Edits to a nanobody designed against a bacterial GxxExxY protein

Target, a bacterial GxxExxY protein: MVLLEQICSRFHLVARQLRSRHDGRPTIDVTDEYDVQDLMHALLWLHFVDVRPEEYTPSYAGKASRMDFLLKRESIVVELKMTRPGLAAKELSSQLIEDIERYKAHPDCQALLCFVYDPAGLIPNPRGIEADLNRDREPFPVRVLIRP

Starting nanobody, numbered sequentially along the chain: QVQLQESGGGLVQAGGSLRLSCAASGRTDGLIFMGWYRQAPGKEREFVATIFWGGGTNYADSVKGRFTISRDNAKNTVYLQMNSLKPEDTAVYYCAAIELRRGAGRGSLSPSRYWGQGTQVTVSS

Co-folded model of the target and the binder:
Amino acid sequence: MVLLEQICSRFHLVARQLRSRHDGRPTIDVTDEYDVQDLMHALLWLHFVDVRPEEYTPSYAGKASRMDFLLKRESIVVELKMTRPGLAAKELSSQLIEDIERYKAHPDCQALLCFVYDPAGLIPNPRGIEADLNRDREPFPVRVLIRP
Amino acid sequence: QVQLQESGGGLVQAGGSLRLSCAASGRTDGLIFMGWYRQAPGKEREFVATIFWGGGTNYADSVKGRFTISRDNAKNTVYLQMNSLKPEDTAVYYCAAIELRRGAGRGSLSPSRYWGQGTQVTVSS
């Protein structure tokens, strides 16, 4: 969990540096939730050997079917969200609560990390949402991280 | 598309030092991270250290303060300086590289992970 939190806390720095690559290297913009998932996949490989997308589907229809990750050796599910204009903080909290209940019942999941990427600062009280939803000492640990 | 070659392993007494090198060749323009992993006999491969193309580093708790990862971008090479070595550091050390590039047109990002062949480090007590 500590390494995973460090990855999430550095995610925005990495994303910004990928936008300004020089020396003939292709630049990469993280513009939607699918880009967040794909960058996170690469970052998870830095620390975790067995990273599994929950399900693979063809990406033509806007990538809505791209799966969250299971860290197989650790039995941790990683759920990813990216904020957008029009997503209210209450709606985000409701989505996170649904994810918590879904994975709490999942047989292969012993803990959940929810990462919310908010590069435009659309969430007014991110520490408050984290505090409301974090479950550090319960039988099913939950960590919600809203970054930056 | 990316080949990784480790060097610098060997036998060293406890408390000693070694410096590992990993040179990347092939299509290296898409690499975003390089790092070091290790696998002791009968154990699973574990994270040791990583370095971001822009210079940021991470370390496993077991090696913090003893190991230093660095890079030479001109040579596409990363180094692992290992100081204050312990018998518990005995393992095959693998270099890894993480590539990220966008597919044709506006396709999905394509992350890839490459491994080297490994170099043996043995720390005698």

All structures and changes in binding described here were computed, not observed experimentally.

1. The starting nanobody, as the first working design, received I98L in CDR3, where I98 lay against target A42 and W45. According to the prediction, the edit made the binder far worse at holding the target. No reliable binding geometry emerged. Since the two side chains are isomers, shape presumably mattered more than size at this helix surface.

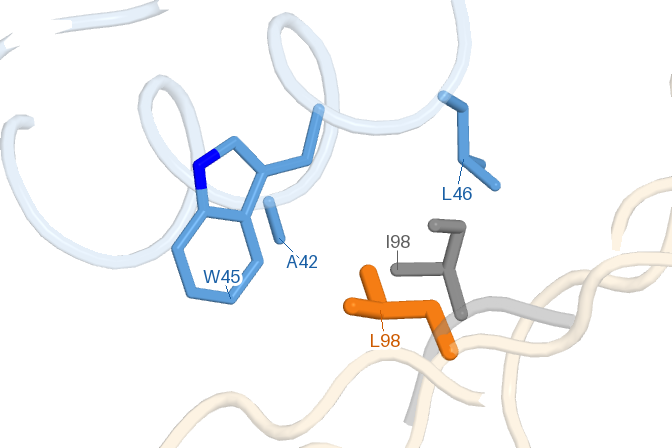
Binder edit I98L near target A42, W45 and L46, with the old side chain gray, the new one orange and target residues blue. Here and below, any dashes link polar atoms that lie close in one sampled model; the text counts only contacts that most of the models share.

2. This design combined T50G in CDR2 with P111L and S112D in CDR3. T50 had contacted target L46, P111 had rested on target H41, A42 and W45, and S112 had grazed that tryptophan. Incorporating the edits greatly reduced predicted affinity, and the binder could not be placed with confidence. Lost packing, lost proline rigidity or the added charge could each have contributed.

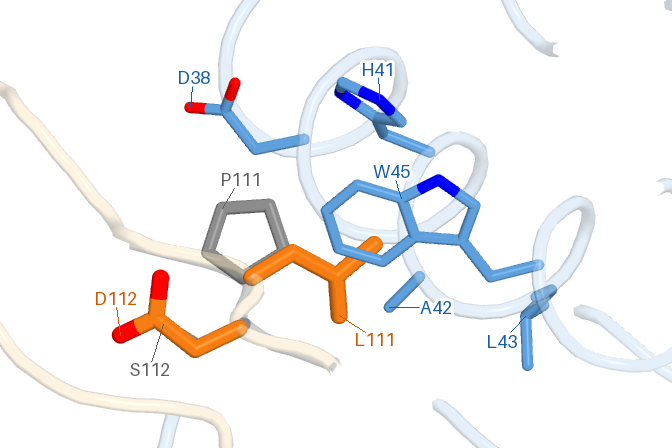
P111L and S112D, overlaid on the earlier design's pose, near target H41, A42 and W45.

3. L31V in CDR1 was paired with R113I in CDR3. The L31 backbone had hydrogen-bonded to target R21 and R25, while R113 had lain against target W45 and bonded to the backbone of target V49. Once both edits were in the sequence, computed affinity was lower. V31 retained only the R21 bond, and I113 kept the packing but lost the V49 bond. Either loss may have mattered.

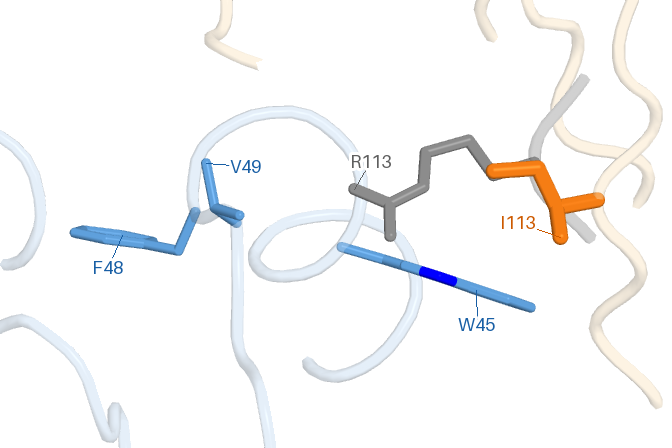
R113I beside target W45, F48 and V49.

4. D29T and I32Q altered CDR1. Binder D29 had contacted target P26 and bonded through its backbone to target R21 and R25, and I32 had rested on target L18. The pair was predicted to disfavor complex formation. T29 only grazed the arginines, Q32 had no stable contact, and binder T28 and L31 lost their backbone bonds to that loop. Gains at binder Y37 and T50 apparently could not offset a loosened CDR1.

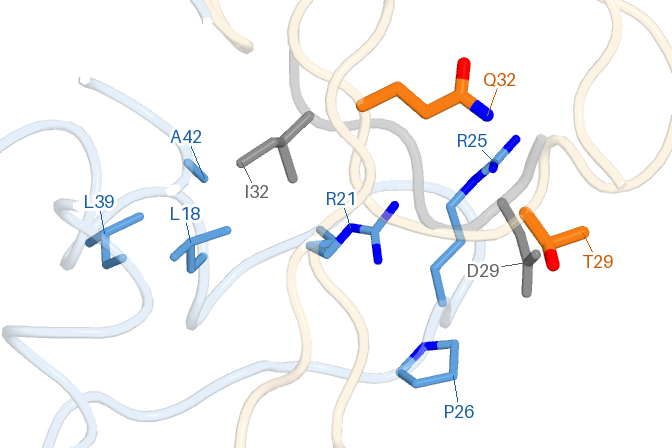
D29T and I32Q near target L18, R21, R25 and P26.

5. R101K changed a CDR3 arginine that had only brushed target I28. With this edit, the binder ranked alongside the working design in predicted binding. K101 made no persistent contact, suggesting a peripheral site where either cation served. The edit was not retained.

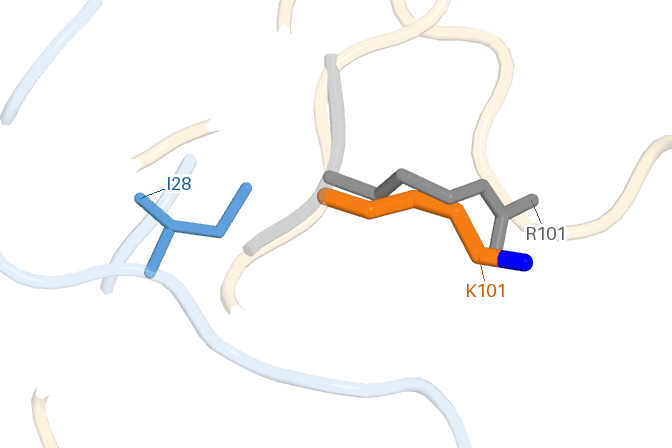
R101K beside target I28.

6. G30R in CDR1 accompanied W53V in CDR2. G30 had skimmed target R21 and R25, against which W53 had packed. According to the prediction, the edits weakened the binder's hold. R30 merely grazed target R21 and P26, V53 grazed target Q17, and binder T28 and L31 lost their backbone bonds to the target. A broad indole suits arginine packing and may have supported this region, although replacing glycine could also have distorted CDR1.

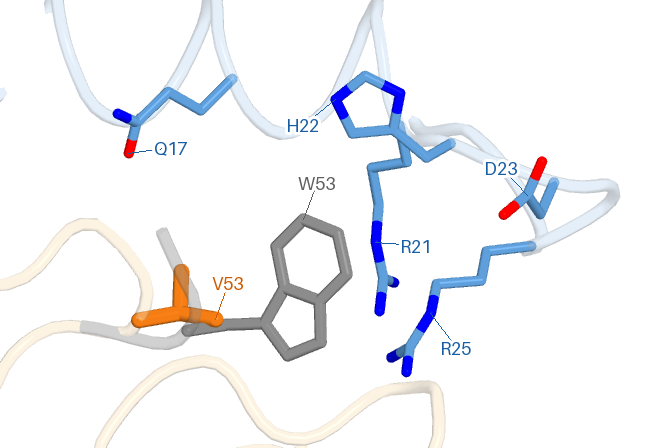
W53V near target Q17, R21 and R25.

7. F33D replaced the CDR1 phenylalanine that had sat on target L43 and L46. Incorporating it sharply reduced predicted affinity and left no dependable model of the complex. A carboxylate was probably costly to bury against leucines, which offer no compensation for its lost hydration.

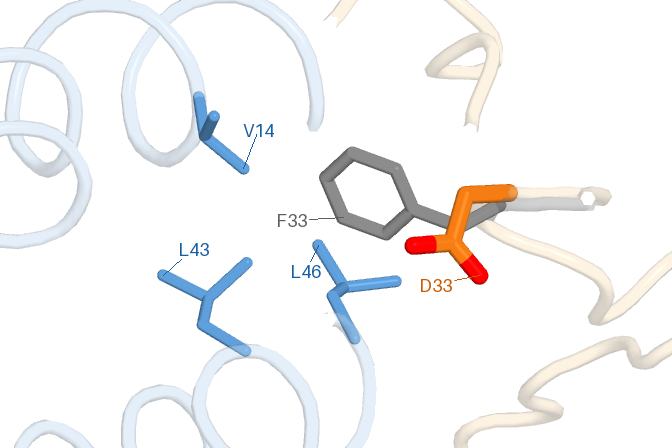
F33D, overlaid on the earlier design's pose, near target V14, L43 and L46.

8. D29F and F33L were made together in CDR1, where the aspartate had engaged target R21, R25 and P26, and the phenylalanine target L43 and L46. With both in the sequence, computed affinity was much lower. The bound arrangement was uncertain, so contacts could not show which edit was responsible.

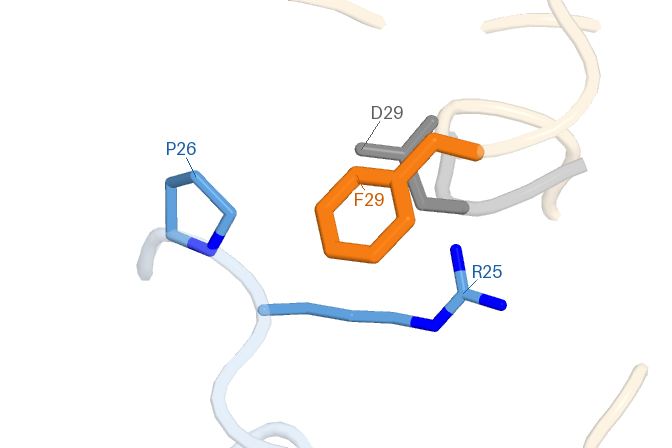
Binder edit D29F beside target R25 and P26.

9. S112L changed a CDR3 serine at the edge of target W45. The edit was predicted to leave complex formation essentially unaffected and was not kept. L112 also only brushed W45, so its extra hydrophobic surface probably went unused. Binder T28, D29 and L31 lost their backbone bonds to target R25 without evident cost.

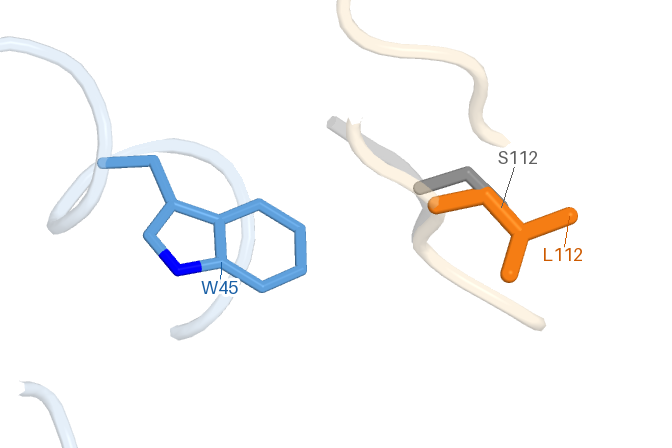
S112L beside target W45.

10. I32L in CDR1 was combined with R113I in CDR3. I32 had contacted target L18, and R113 had engaged target W45 and the V49 backbone. With these edits, predicted binding ranked far below that of the working design, and no trustworthy pose was obtained. Design 3 also carried R113I but declined less, hinting that leucine fitted position 32 poorly.

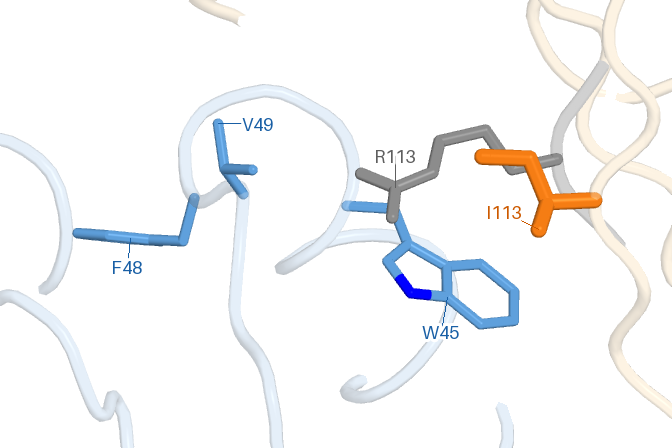
R113I near target W45, F48 and V49.

11. L31I and F33L altered CDR1, where the L31 backbone had bonded to target R21 and R25 and F33 had covered target L43 and L46. According to the prediction, the binder became better at holding the target, and this became the working design. I31 kept the R21 bond, and L33 lay against target L46 and H47. Binder T50 gained packing and a hydrogen bond with H47, and framework Y37 exchanged a bond to the target backbone at W45 for one at F48. Binder P111 lost target H41, and R113 its bond to target V49. The smaller residue at 33 may have allowed closer seating around the helix end. Its tolerance here also cast suspicion on D29F in design 8.

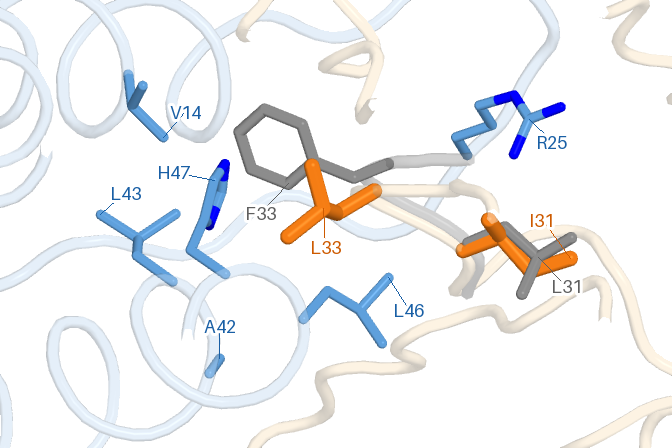
L31I and F33L near target R25, L43, L46 and H47.

12. G56Y in CDR2 was joined by I98V and L109Y in CDR3. G56 had grazed target R10, I98 had contacted target A42, W45 and L46, and L109 had lain on target I28, D35 and D38. Incorporating the edits boosted predicted affinity, and all three were carried forward. Y56 packed against target R10 and V14, V98 retained A42 and L46, and Y109 preserved the leucine's contacts while adding a hydrogen bond to the backbone of target D29. Binder F52 and W53 also gained packing with target Q17. Tyrosine plausibly suited the partly polar site at 109, and valine kept the β-branching that I98L had removed, but no edit was tested alone.

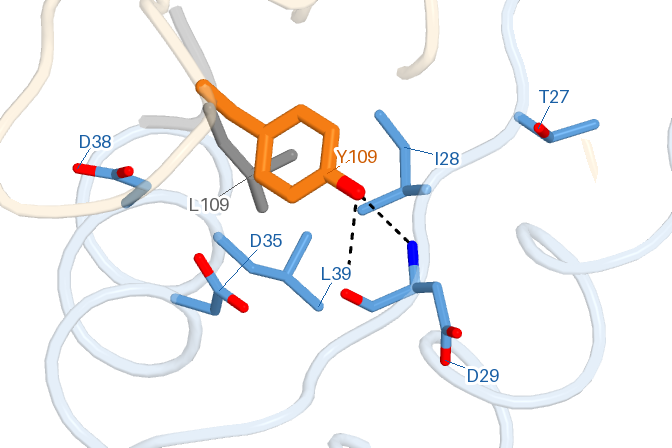
L109Y among target I28, D29, D35 and D38.

13. T50S removed a methyl group from the CDR2 threonine that had contacted target L46 and H47 and hydrogen-bonded to the latter. Once serine was in the sequence, computed affinity was higher, and the edit entered the working design. S50 preserved those interactions. Binder W53 gained packing with target R25, V98 with target W45, and R113 bonded to the target F48 backbone, while binder A96 drew away from L46. Less bulk with the same hydroxyl may have let the surrounding interface settle.

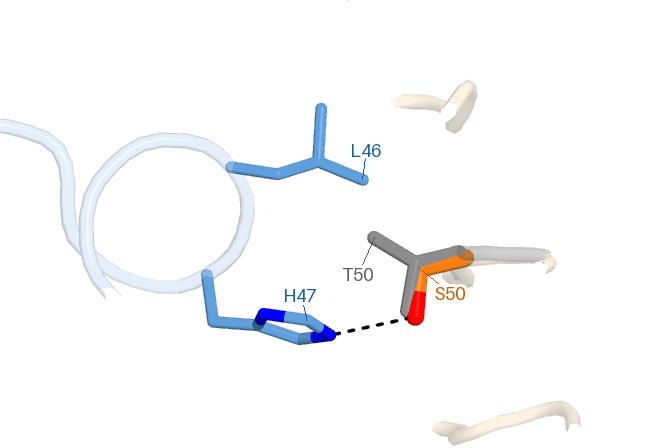
T50S beside target L46 and H47.

14. A96S, A97W and S112Y enlarged three CDR3 residues. Both alanines had skimmed target L46, and the serine target W45. The combination was predicted to disfavor complex formation. S96 and Y112 remained marginal, W97 found no stable partner, and packing was lost between binder L33 and target H47 and between binder V98 and target W45. The added bulk probably disturbed neighboring contacts without supplying its own.

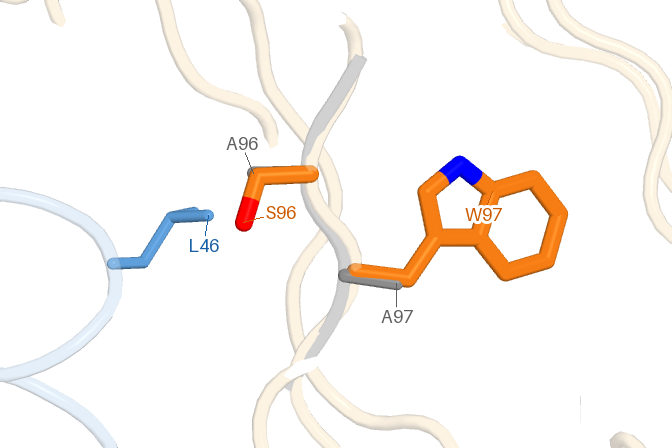
A96S and A97W near target L46.

15. L33W and M34A changed CDR1, where L33 had nestled against target L43, L46 and H47, and M34 had brushed L46. With these edits, the binder ranked far below the working design in predicted binding. W33 contacted target W45 and L46 and bonded to the target A42 backbone, while A34 made no lasting contact. Framework Y37 lost its bonds to target H47 and F48, and framework R45 its bond to target R73. The indole may have displaced the binder, although shortening the usually inward-facing methionine could also have contributed.

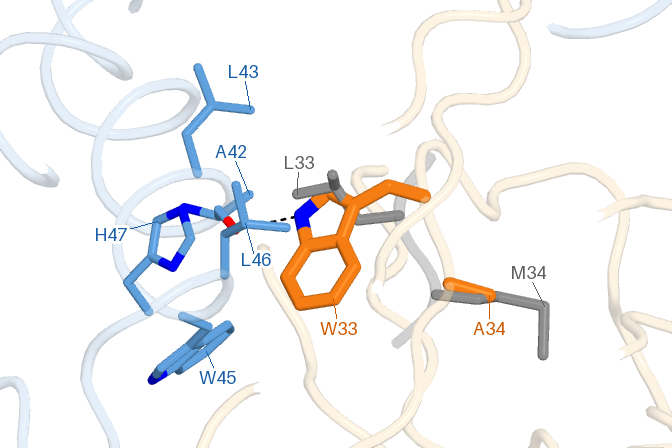
L33W and M34A near target A42, W45 and L46.

16. F52I in CDR2 was paired with R106S in CDR3. F52 had covered target V14, Q17 and L18. R106 had contacted target Q37, P53 and F69, formed a salt bridge with target E54 and bonded through its backbone to target D38. According to the prediction, the edits made the binder worse at holding the target. I52 retained only V14, S106 had no stable contact, and binder G107 and S108 lost backbone bonds to target D38 and D35, respectively. Both replacements apparently lacked the necessary reach, but their effects were not separated.

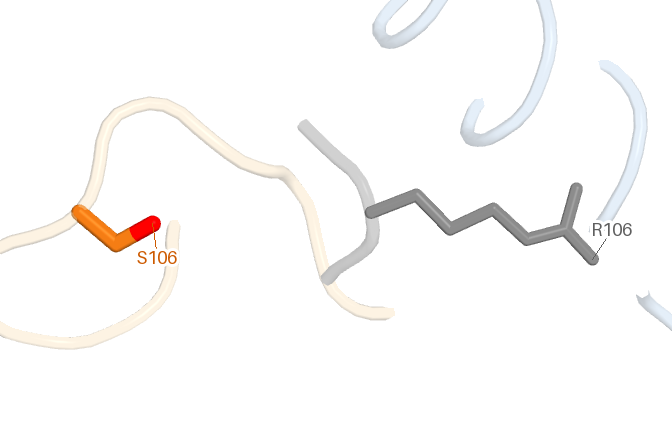
R106S, with the old binder overlaid on the new pose and no target residue near enough to draw.

17. L33F, Y56E and Y109L spanned the three CDRs. L33 had contacted target L43, L46 and H47, and Y56 by then rested on target L13. Y109 had lain on target I28, D35 and D38, with hydrogen bonds to target D29 and D38. Incorporating the edits greatly reduced predicted affinity. F33 shifted to target W45 and L46, E56 only grazed target R10, and L109 kept its packing but neither bond. Binder I32 also lost target L18. Several separate losses probably added together.

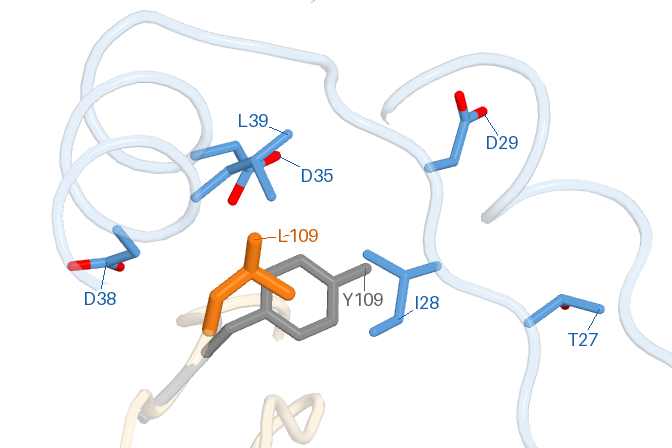
Y109L among target I28, D29, D35 and D38.

18. L33F alone restored the original CDR1 residue where leucine had contacted target L43, L46 and H47. Once phenylalanine was back, computed affinity was lower. F33 touched the same residues, so contacts did not explain the difference, though the smaller leucine may simply have fitted better. The result supported a role for F33L in design 11 and suggested that the other edits deepened the decline in design 17.

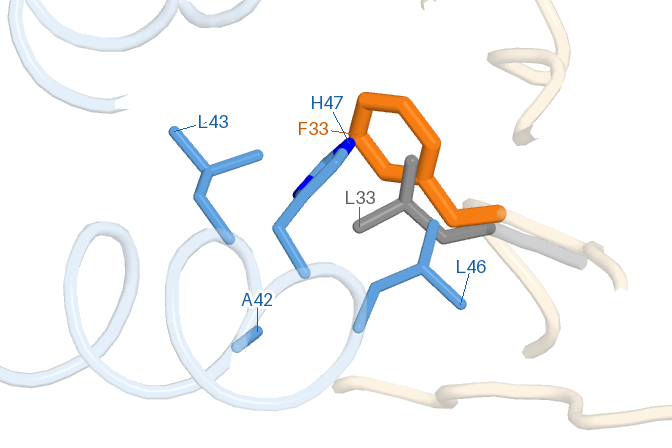
L33F beside target L43, L46 and H47.

Design 13 was the best overall, carrying L31I, F33L, T50S, G56Y, I98V and L109Y. It was predicted to bind far better than the starting nanobody, with a confidently modelled interface.

Final sequence: QVQLQESGGGLVQAGGSLRLSCAASGRTDGIILMGWYRQAPGKEREFVASIFWGGYTNYADSVKGRFTISRDNAKNTVYLQMNSLKPEDTAVYYCAAVELRRGAGRGSYSPSRYWGQGTQVTVSS

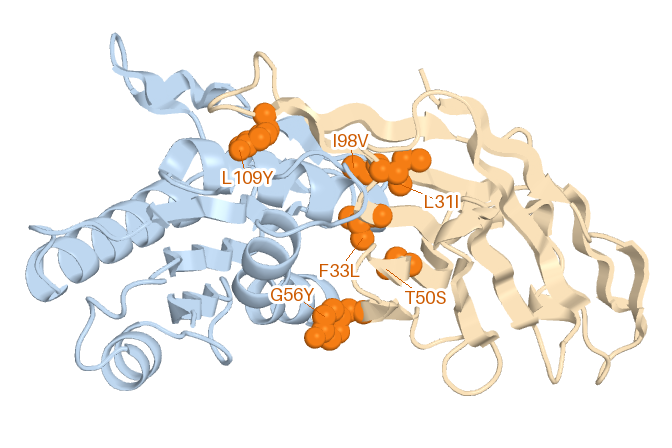
The final complex, with the target pale blue, the binder pale orange and side chains differing from the start shown as orange spheres.

The predictions favored compact binder side chains against the target helix from A42 to H47: leucine at 33, serine at 50 and a β-branched residue at 98, supported by Y37, P111 and R113. Around this center, they favored designs with I32 and aromatic residues at 52, 53 and 56 covering target L13, V14, L18, R21 and R25. In CDR3, the preferred design placed R106 against target E54 and Y109 across target I28 and the nearby aspartates, although the evidence for these outer positions came from combined edits. Edits at binder 101 and 112 offered no predicted gain. The predictions argued against aspartate or aromatic bulk at 33, leucine at 98, and combinations that shortened F52, W53, R106 or R113 or crowded positions 96 and 97.